The target is the IrrE N-terminal-like domain-containing protein from Bosea.

Target sequence: MRHAFLTDEQIDARALAHRRGLGFRDDRAIDFAKLMARLKARYPNFTYERFADDSLGEAEAQWDSQAKRLLIADTIFEGADRGEGRALMAVAHAVGHALLGHEGTFNRSPSGSPAERFSPKLRSMEYQARRYAAAFLIPDTPAVRALDATGLSRRYHVSMSAAIVRHSELRSGENASVSPSRPGGIAG

Starting minibinder: MARLSRRERRRRRRRRALLRELFDYNDVGDRFRNQFTHAPERFTPAMAADYGLTLRLRARVLRKLAAV

Co-folded model of the target and the binder:
Amino acid sequence: MRHAFLTDEQIDARALAHRRGLGFRDDRAIDFAKLMARLKARYPNFTYERFADDSLGEAEAQWDSQAKRLLIADTIFEGADRGEGRALMAVAHAVGHALLGHEGTFNRSPSGSPAERFSPKLRSMEYQARRYAAAFLIPDTPAVRALDATGLSRRYHVSMSAAIVRHSELRSGENASVSPSRPGGIAG
Amino acid sequence: MARLSRRERRRRRRRRALLRELFDYNDVGDRFRNQFTHAPERFTPAMAADYGLTLRLRARVLRKLAAV
């Protein structure tokens, strides 16, 4: 099944549906331990493992679609388990590749993916995963749209930088009609 | 006497955390500038307010870095 042409609204709707299907309330931050357990329970072949920091270059997390395996760097695993928003965002990005059905091996790194510059398809999938992660952690509902960036950061335990980006995404949906996904759209 | 004290190790960790936070705000600012450049008709007053907040938080990080 092709998935390369999702609109921003379709990505947000899928993230919300997956969040709810995993039993998470709209008005609560995602708990890392519950997320991992519910993914294992919901998806029979899904596995996750820790890896030593720096053993995969700068990667913080990796999704391998053939193995159906999520790898999480030790520091990221510990941070997400403590409720650190930046760490959970890295996990959610890799989960986005999984739940959007992206085929391949996808690394989440602080400096980005060099392969993106060589492939419009990879750029599109990375955009989708980034938006999906934000939408999964901060769902698009009327109550959430009423919050400012600080409120989003406090309610959902995400960094202020992530909250600002998500706040702008929720506001741009107010002005947009349904359109095909475009690389380099809002925030690129 | 080349090894770092506990106090110096804490200072270096804080500096690294602040630099990463600065990078994040630079990236967010770049996203807003890119939006304005490529799709200005979709750049709303709310986005302008978010951009202003980003710049203020970035300035705060720079002040903290200067104090480390």

Every structure and every effect on binding described here is a computed prediction, and nothing has been measured.

The first candidate makes the edit Y25N in the binder's first helix, where the tyrosine lies against S161 on a target helix. The result is a large predicted loss, so the starting design stays as the reference. The variant has no reliable pose to inspect. Asparagine is smaller, more polar and less comfortable in a helix, so it probably gives up both packing surface and some helical stability.

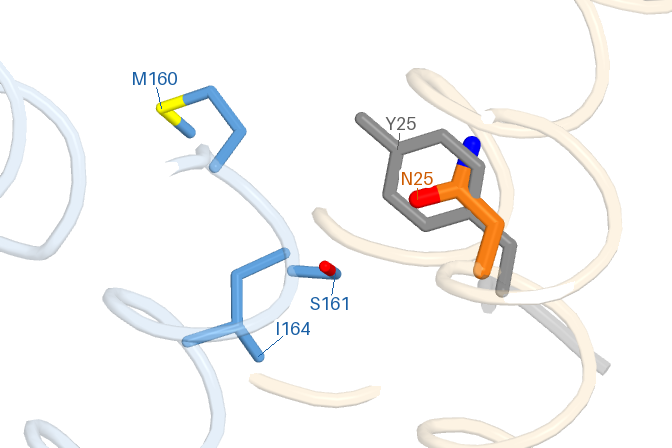
Y25N laid onto the earlier design's pose, with the old side chain in gray, the new one in orange, and target residues M160, S161 and I164 in blue. The close-ups each come from a single predicted structure, whose polar contacts are dashed; only those that persist from model to model count as bonds in the text.

Next is A48F in the binder's second helix, where the alanine has no consistent contact with the target. This candidate ranks higher and becomes the reference. The phenylalanine makes no lasting contact either, but the binder shifts its position on the target. The ring may act indirectly, through the binder's own packing, though the contacts do not explain the gain.

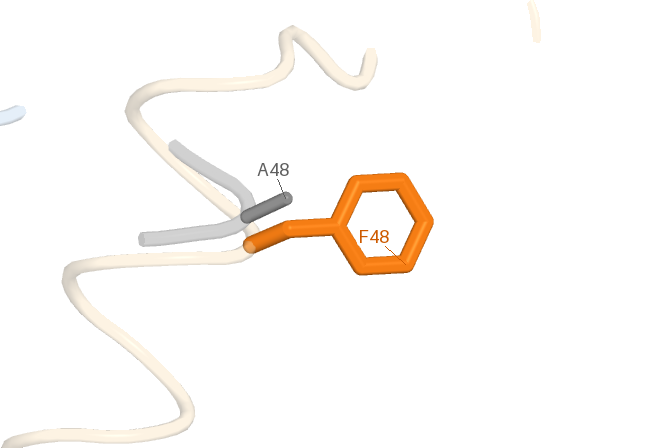
A48F, with no target residue near enough to be drawn.

D24N, R31K and L57Y are tried together. In the first helix, D24 forms a salt bridge with target R86, while R31 sits near the like-charged target R130. In the second, L57 packs against target M160. The combination gives a large predicted loss and is dropped. No dependable pose emerges. Asparagine removes the charge that pairs with R86, and tyrosine puts a bulky ring where a leucine fits against methionine. Either could be costly, but neither can be separated from the other or from R31K.

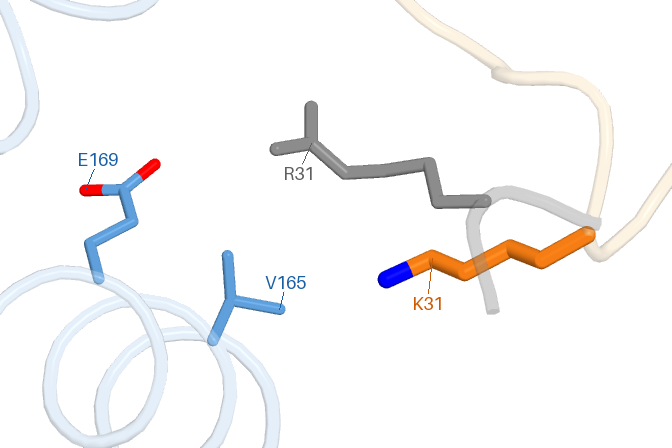
R31K, shown with target V165 and E169.

The following candidate pairs D27E with A46S. D27, in the first helix, has no regular partner on the target, and A46, in the second, rests against target R171. Here there is a predicted gain, and both edits join A48F in the reference. The pose moves again: E27 has no stable contact in this model, and S46 only grazes target H167 and R171. Close packing at position 46 therefore seems dispensable, but no new contact accounts for the improvement, and neither edit can claim it alone.

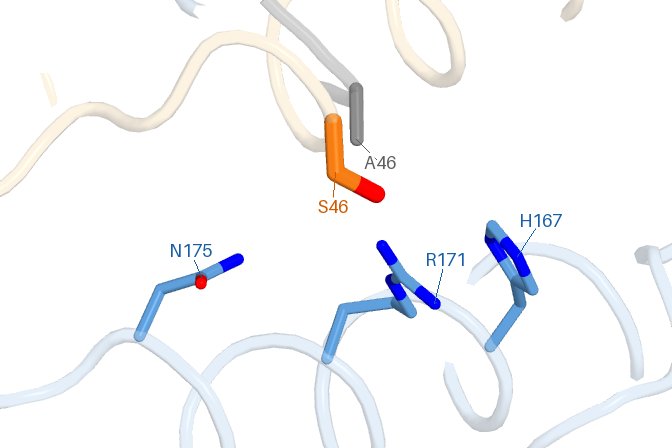
A46S, shown with target H167, R171 and N175.

Then come E41V, M47I and F48Y. E41, in the loop between the binder's helices, and F48 have no persistent target contacts, while M47 brushes target S168 and S172. The candidate ranks lower, leaving the reference unchanged. The binder sits differently, and none of the new side chains engages the target. Isoleucine is shorter than methionine and branches near the backbone, which may be why the light contact disappears, though the other two edits could equally contribute to the loss.

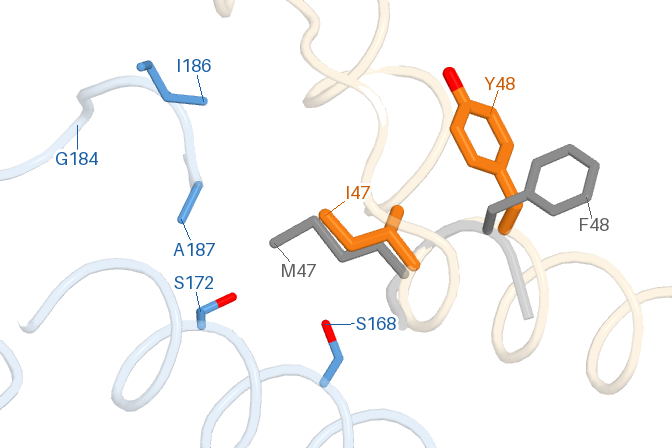
M47I and F48Y, shown with target S168, S172, G184, I186 and A187.

R42F changes a binder loop residue that makes only glancing contact with P180, near the target's C-terminus. Predicted binding falls sharply, and the edit is discarded. F42 finds no consistent partner. So faint a contact hardly explains so large a drop. The arginine's charge or flexibility may suit this loop better than a hydrophobic ring does.

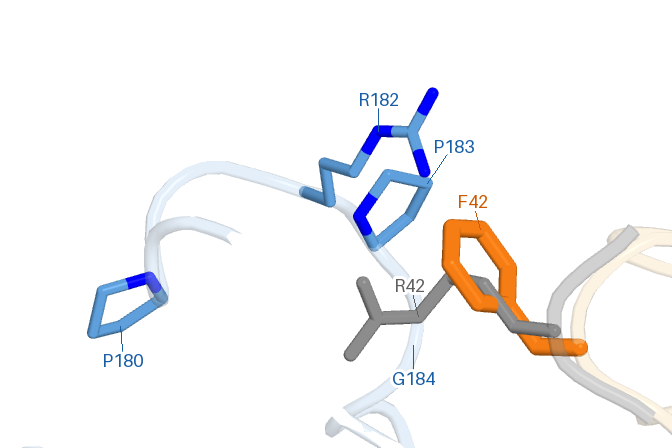
R42F, shown with target P180, R182, P183 and G184.

P45F replaces a proline at the start of the binder's second helix that has no steady hold on the target. This one ranks far lower and is not kept. Its placement on the target is uncertain. Proline restricts the backbone and often sits well in a helix's first turn, so the cost may lie in the binder's shape.

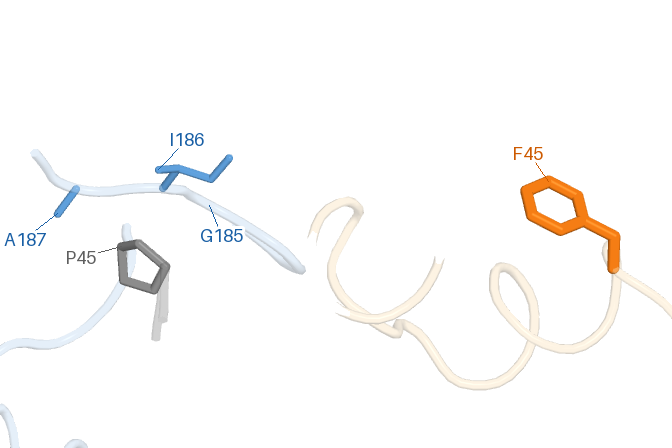
P45F laid onto the earlier design's pose, with target G185, I186 and A187.

Another candidate combines D24T, F36Y and E41Q. D24 is the salt-bridge partner of target R86, whereas F36, late in the first helix, and E41, in the loop, lack regular contacts. A large predicted loss follows, and the reference stands. There is no trustworthy pose. As with D24N, the negative charge facing R86 is gone, which makes it a reasonable suspect, although both edits at position 24 come bundled with others.

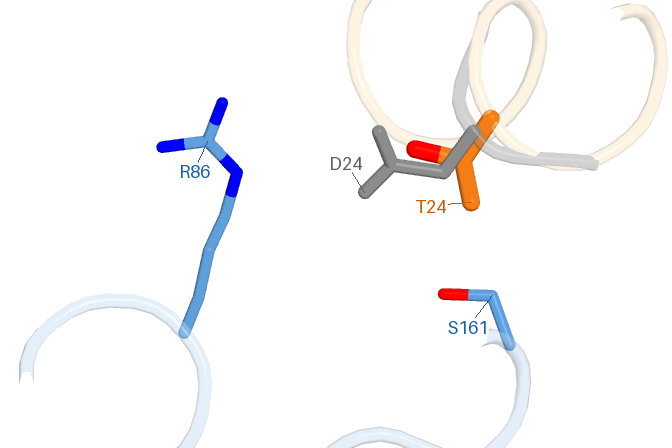
D24T laid onto the earlier design's pose, with target R86 and S161.

R42Q and P45A go in together, replacing the arginine that skims target P180 and the proline that has no lasting target contact. The pair ranks far below the reference and is set aside. The model cannot place this binder with confidence. Both edits fall around the junction of the loop and second helix, so a disturbed turn is plausible, but this candidate cannot show which matters more.

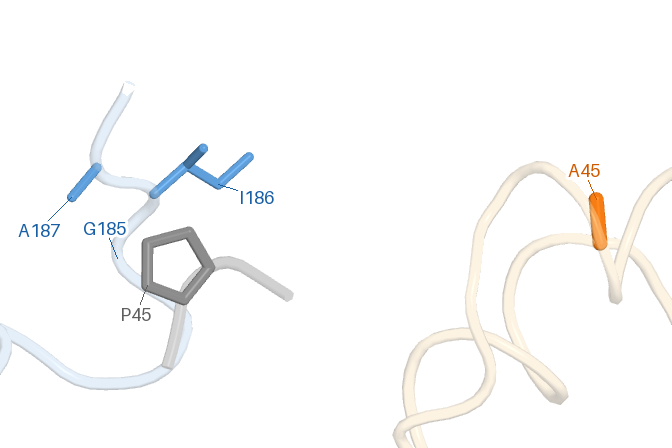
P45A laid onto the earlier design's pose, with target G185, I186 and A187.

R42V is tested alone, again replacing the light touch on target P180. It yields a predicted loss, milder than that of R42F, and the arginine stays. V42 has no steady contact, while nearby binder T44 now packs against target N175. That suggests the loop settles differently without the arginine, and the new contact does not appear to compensate.

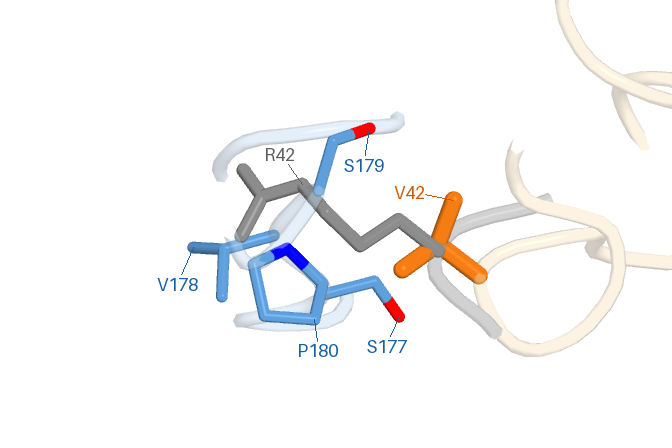
R42V, shown with target S177, V178, S179 and P180.

P45A is also tried on its own, at a position where the proline does not consistently meet the target. The outcome is a large predicted loss, so the reference keeps P45. No convincing pose is found. Since both a small and a large replacement fare badly in this background, losing the proline seems more relevant than the size of what replaces it. This edit could also be enough to explain the result of the R42Q and P45A pair.

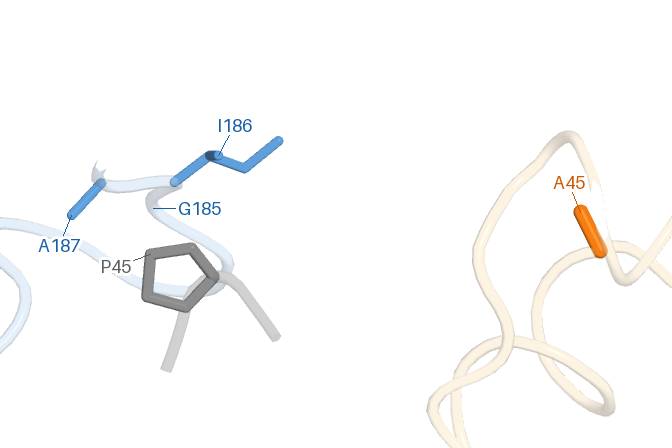
The single edit P45A laid onto the earlier design's pose, with target G185, I186 and A187.

The next candidate combines F36R with P45A. Neither F36 nor P45 has a stable target contact in the reference. It ranks about level with the reference, which is retained. The pose shifts, and neither R36 nor A45 gains a regular partner. Compared with P45A alone, however, adding F36R recovers the lost ground. The proline's importance thus seems to depend on the rest of the sequence, and a charged, flexible residue may suit position 36, though the contacts do not show why.

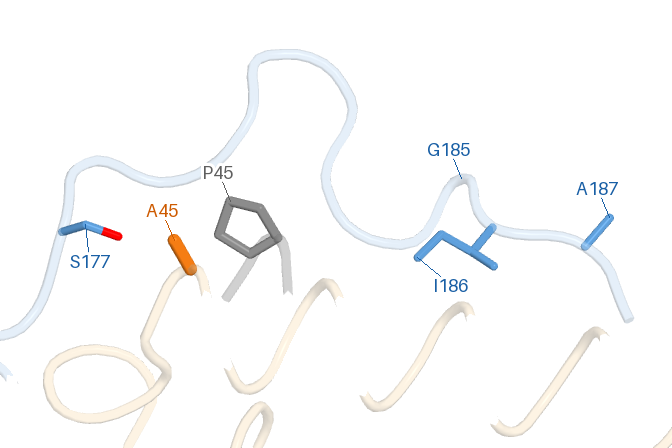
P45A in the candidate that also carries F36R, shown with target S177, G185, I186 and A187.

R31Y is paired with P40W. In the current reference, R31 packs against target V165 and forms a salt bridge with target E169, while P40 sits in the binder loop without a consistent contact. This pair ranks much lower and is not carried forward. Its pose is unreliable. Tyrosine gives up the salt bridge, and tryptophan exchanges a rigid loop proline for a very bulky residue, so either edit could be responsible.

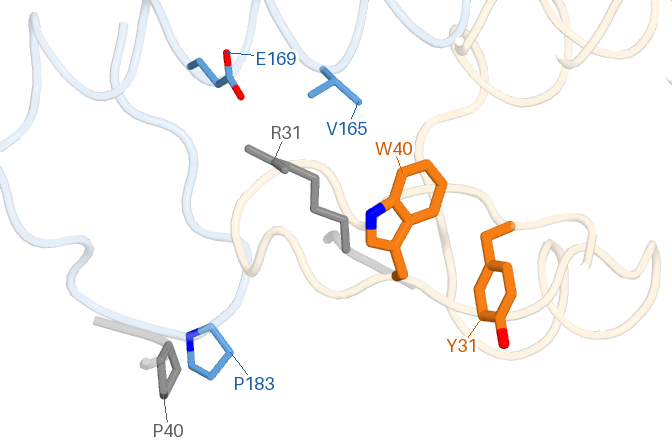
R31Y and P40W laid onto the earlier design's pose, with target V165, E169 and P183.

V28Q and E41V make up another candidate. V28, in the first helix, packs against target S161 and V165, and E41 has no steady partner. The prediction is a large loss, and both edits are dropped. No well-defined pose results. A longer, polar glutamine may fit poorly against this partly hydrophobic stretch of target helix. However, E41V also appears in an earlier candidate that ranks lower, so the blame cannot be pinned on position 28.

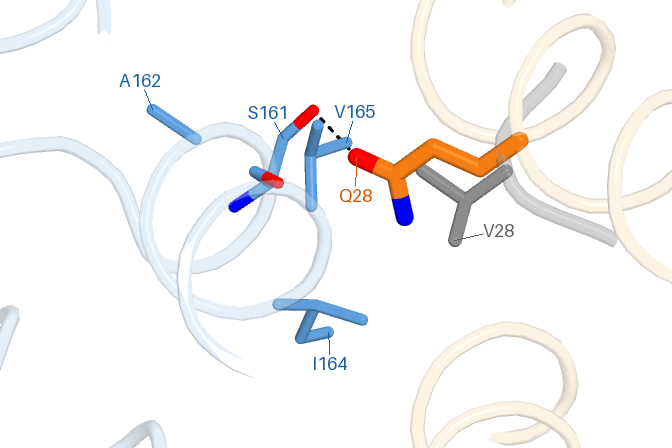
V28Q, shown with target S161, A162, I164 and V165.

V28A, R31W and F36K all change the first helix. V28 lies against target S161 and V165, R31 contacts V165 and pairs with E169, and F36 has no regular contact. Together they produce a predicted gain, and all three enter the reference. A28 now only brushes S161 and V165, W31 spreads across target V165, S168 and E169, and K36 has no lasting partner.

The pose also shifts, bringing in contacts farther along the helix. Binder R16 and R20 form salt bridges with target D54 and E60 respectively, and binder F23 packs against target S111. Possibly the smaller alanine lets the helix reseat while the broad tryptophan ring supplies packing, and K36 echoes the positive charge of F36R. No edit is isolated here, but the result shows that this combination can do without the salt bridge to E169.

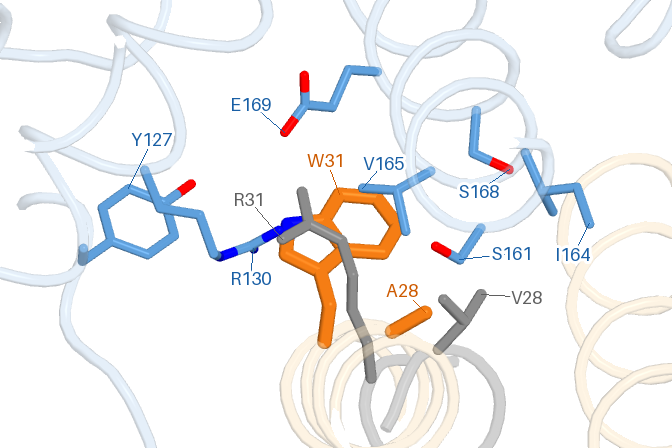
R31W and V28A, shown with target Y127, R130, S161, I164, V165, S168 and E169.

Y25M and H38F follow, both in the first helix. Y25 packs against target S161, and H38 lightly touches target R182. The candidate ranks lower, so neither edit is adopted. M25 still meets S161 and F38 grazes target P183, but binder L57 loses its packing against target M160. The tyrosine ring may help organize that corner of the interface, which would also fit Y25N, although H38F clouds the comparison.

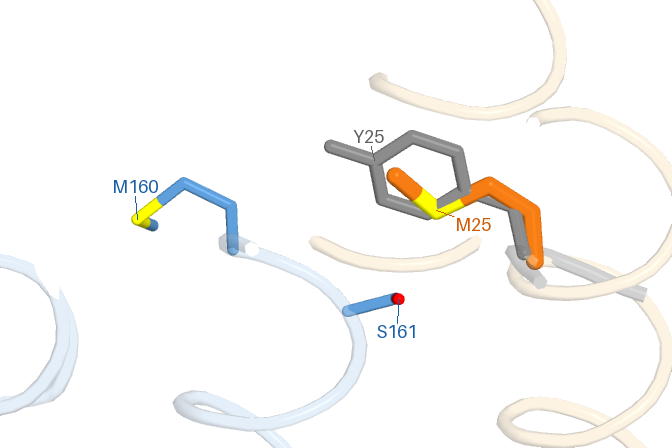
Y25M, shown with target M160 and S161.

F32N alters a first-helix residue that packs against target I164, V165 and S168. It brings a large predicted loss, and F32 is kept. N32 barely reaches S168 and no longer contacts I164 or V165. Elsewhere, binder R42 packs against target G173 and forms a backbone-to-backbone hydrogen bond with it, and binder S46 packs against target R171. These additions apparently cannot replace an aromatic ring covering the hydrophobic face of the target helix.

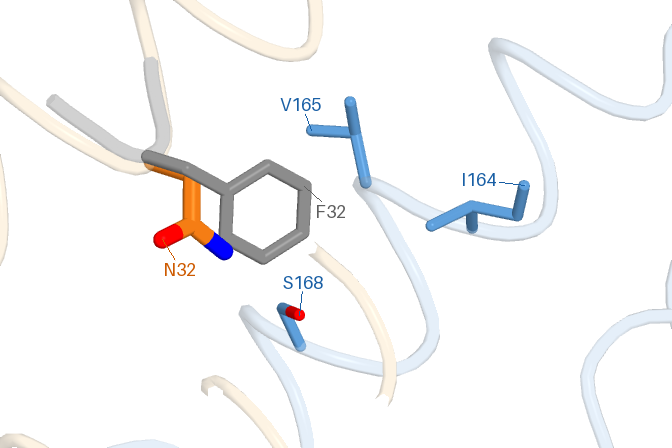
F32N, shown with target I164, V165 and S168.

The best design overall is the one reached with V28A, R31W and F36K, which also carries D27E, A46S and A48F. It ranks far above the starting design, and its interface is predicted with confidence.

Final sequence: MARLSRRERRRRRRRRALLRELFDYNEAGDWFRNQKTHAPERFTPSMFADYGLTLRLRARVLRKLAAV

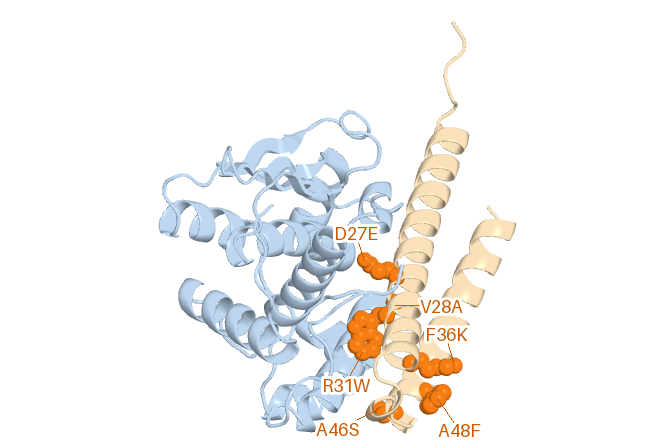
The whole final complex, with the target in pale blue, the binder in pale orange, and side chains that differ from the start as orange spheres.

The predictions favor a binder that covers the target helix running from M160 through E169 with aromatic and aliphatic side chains. Binder F32, on I164, V165 and S168, and Y25, on S161, have the clearest support, since changing either to asparagine alone causes a large predicted loss. W31 extends that cover, with a small alanine beside it at position 28. From the second helix, L53 meets target I164, L57 meets M160 and M47 meets S168, while D50 hydrogen-bonds to H167 and S168.

Around this core, the modelled interface favors complementary charges. Binder D24 pairs with target R86, E27 with R108, R16 with D54 and R20 with E60. Binder F23 adds packing on target P110 and S111, and Q35 hydrogen-bonds to target R182. Most of these contacts are seen in the model without being tested individually.

The predictions argue against small polar residues at binder positions 25 and 32, hydrophobic replacements for R42 and, less certainly, removing the charge at position 24. They also favor keeping P45, whose replacement is tolerated only alongside F36R among these candidates. Positions with no steady target contact still deserve care, as phenylalanine at 48 and a positive residue at 36 both appear to help indirectly.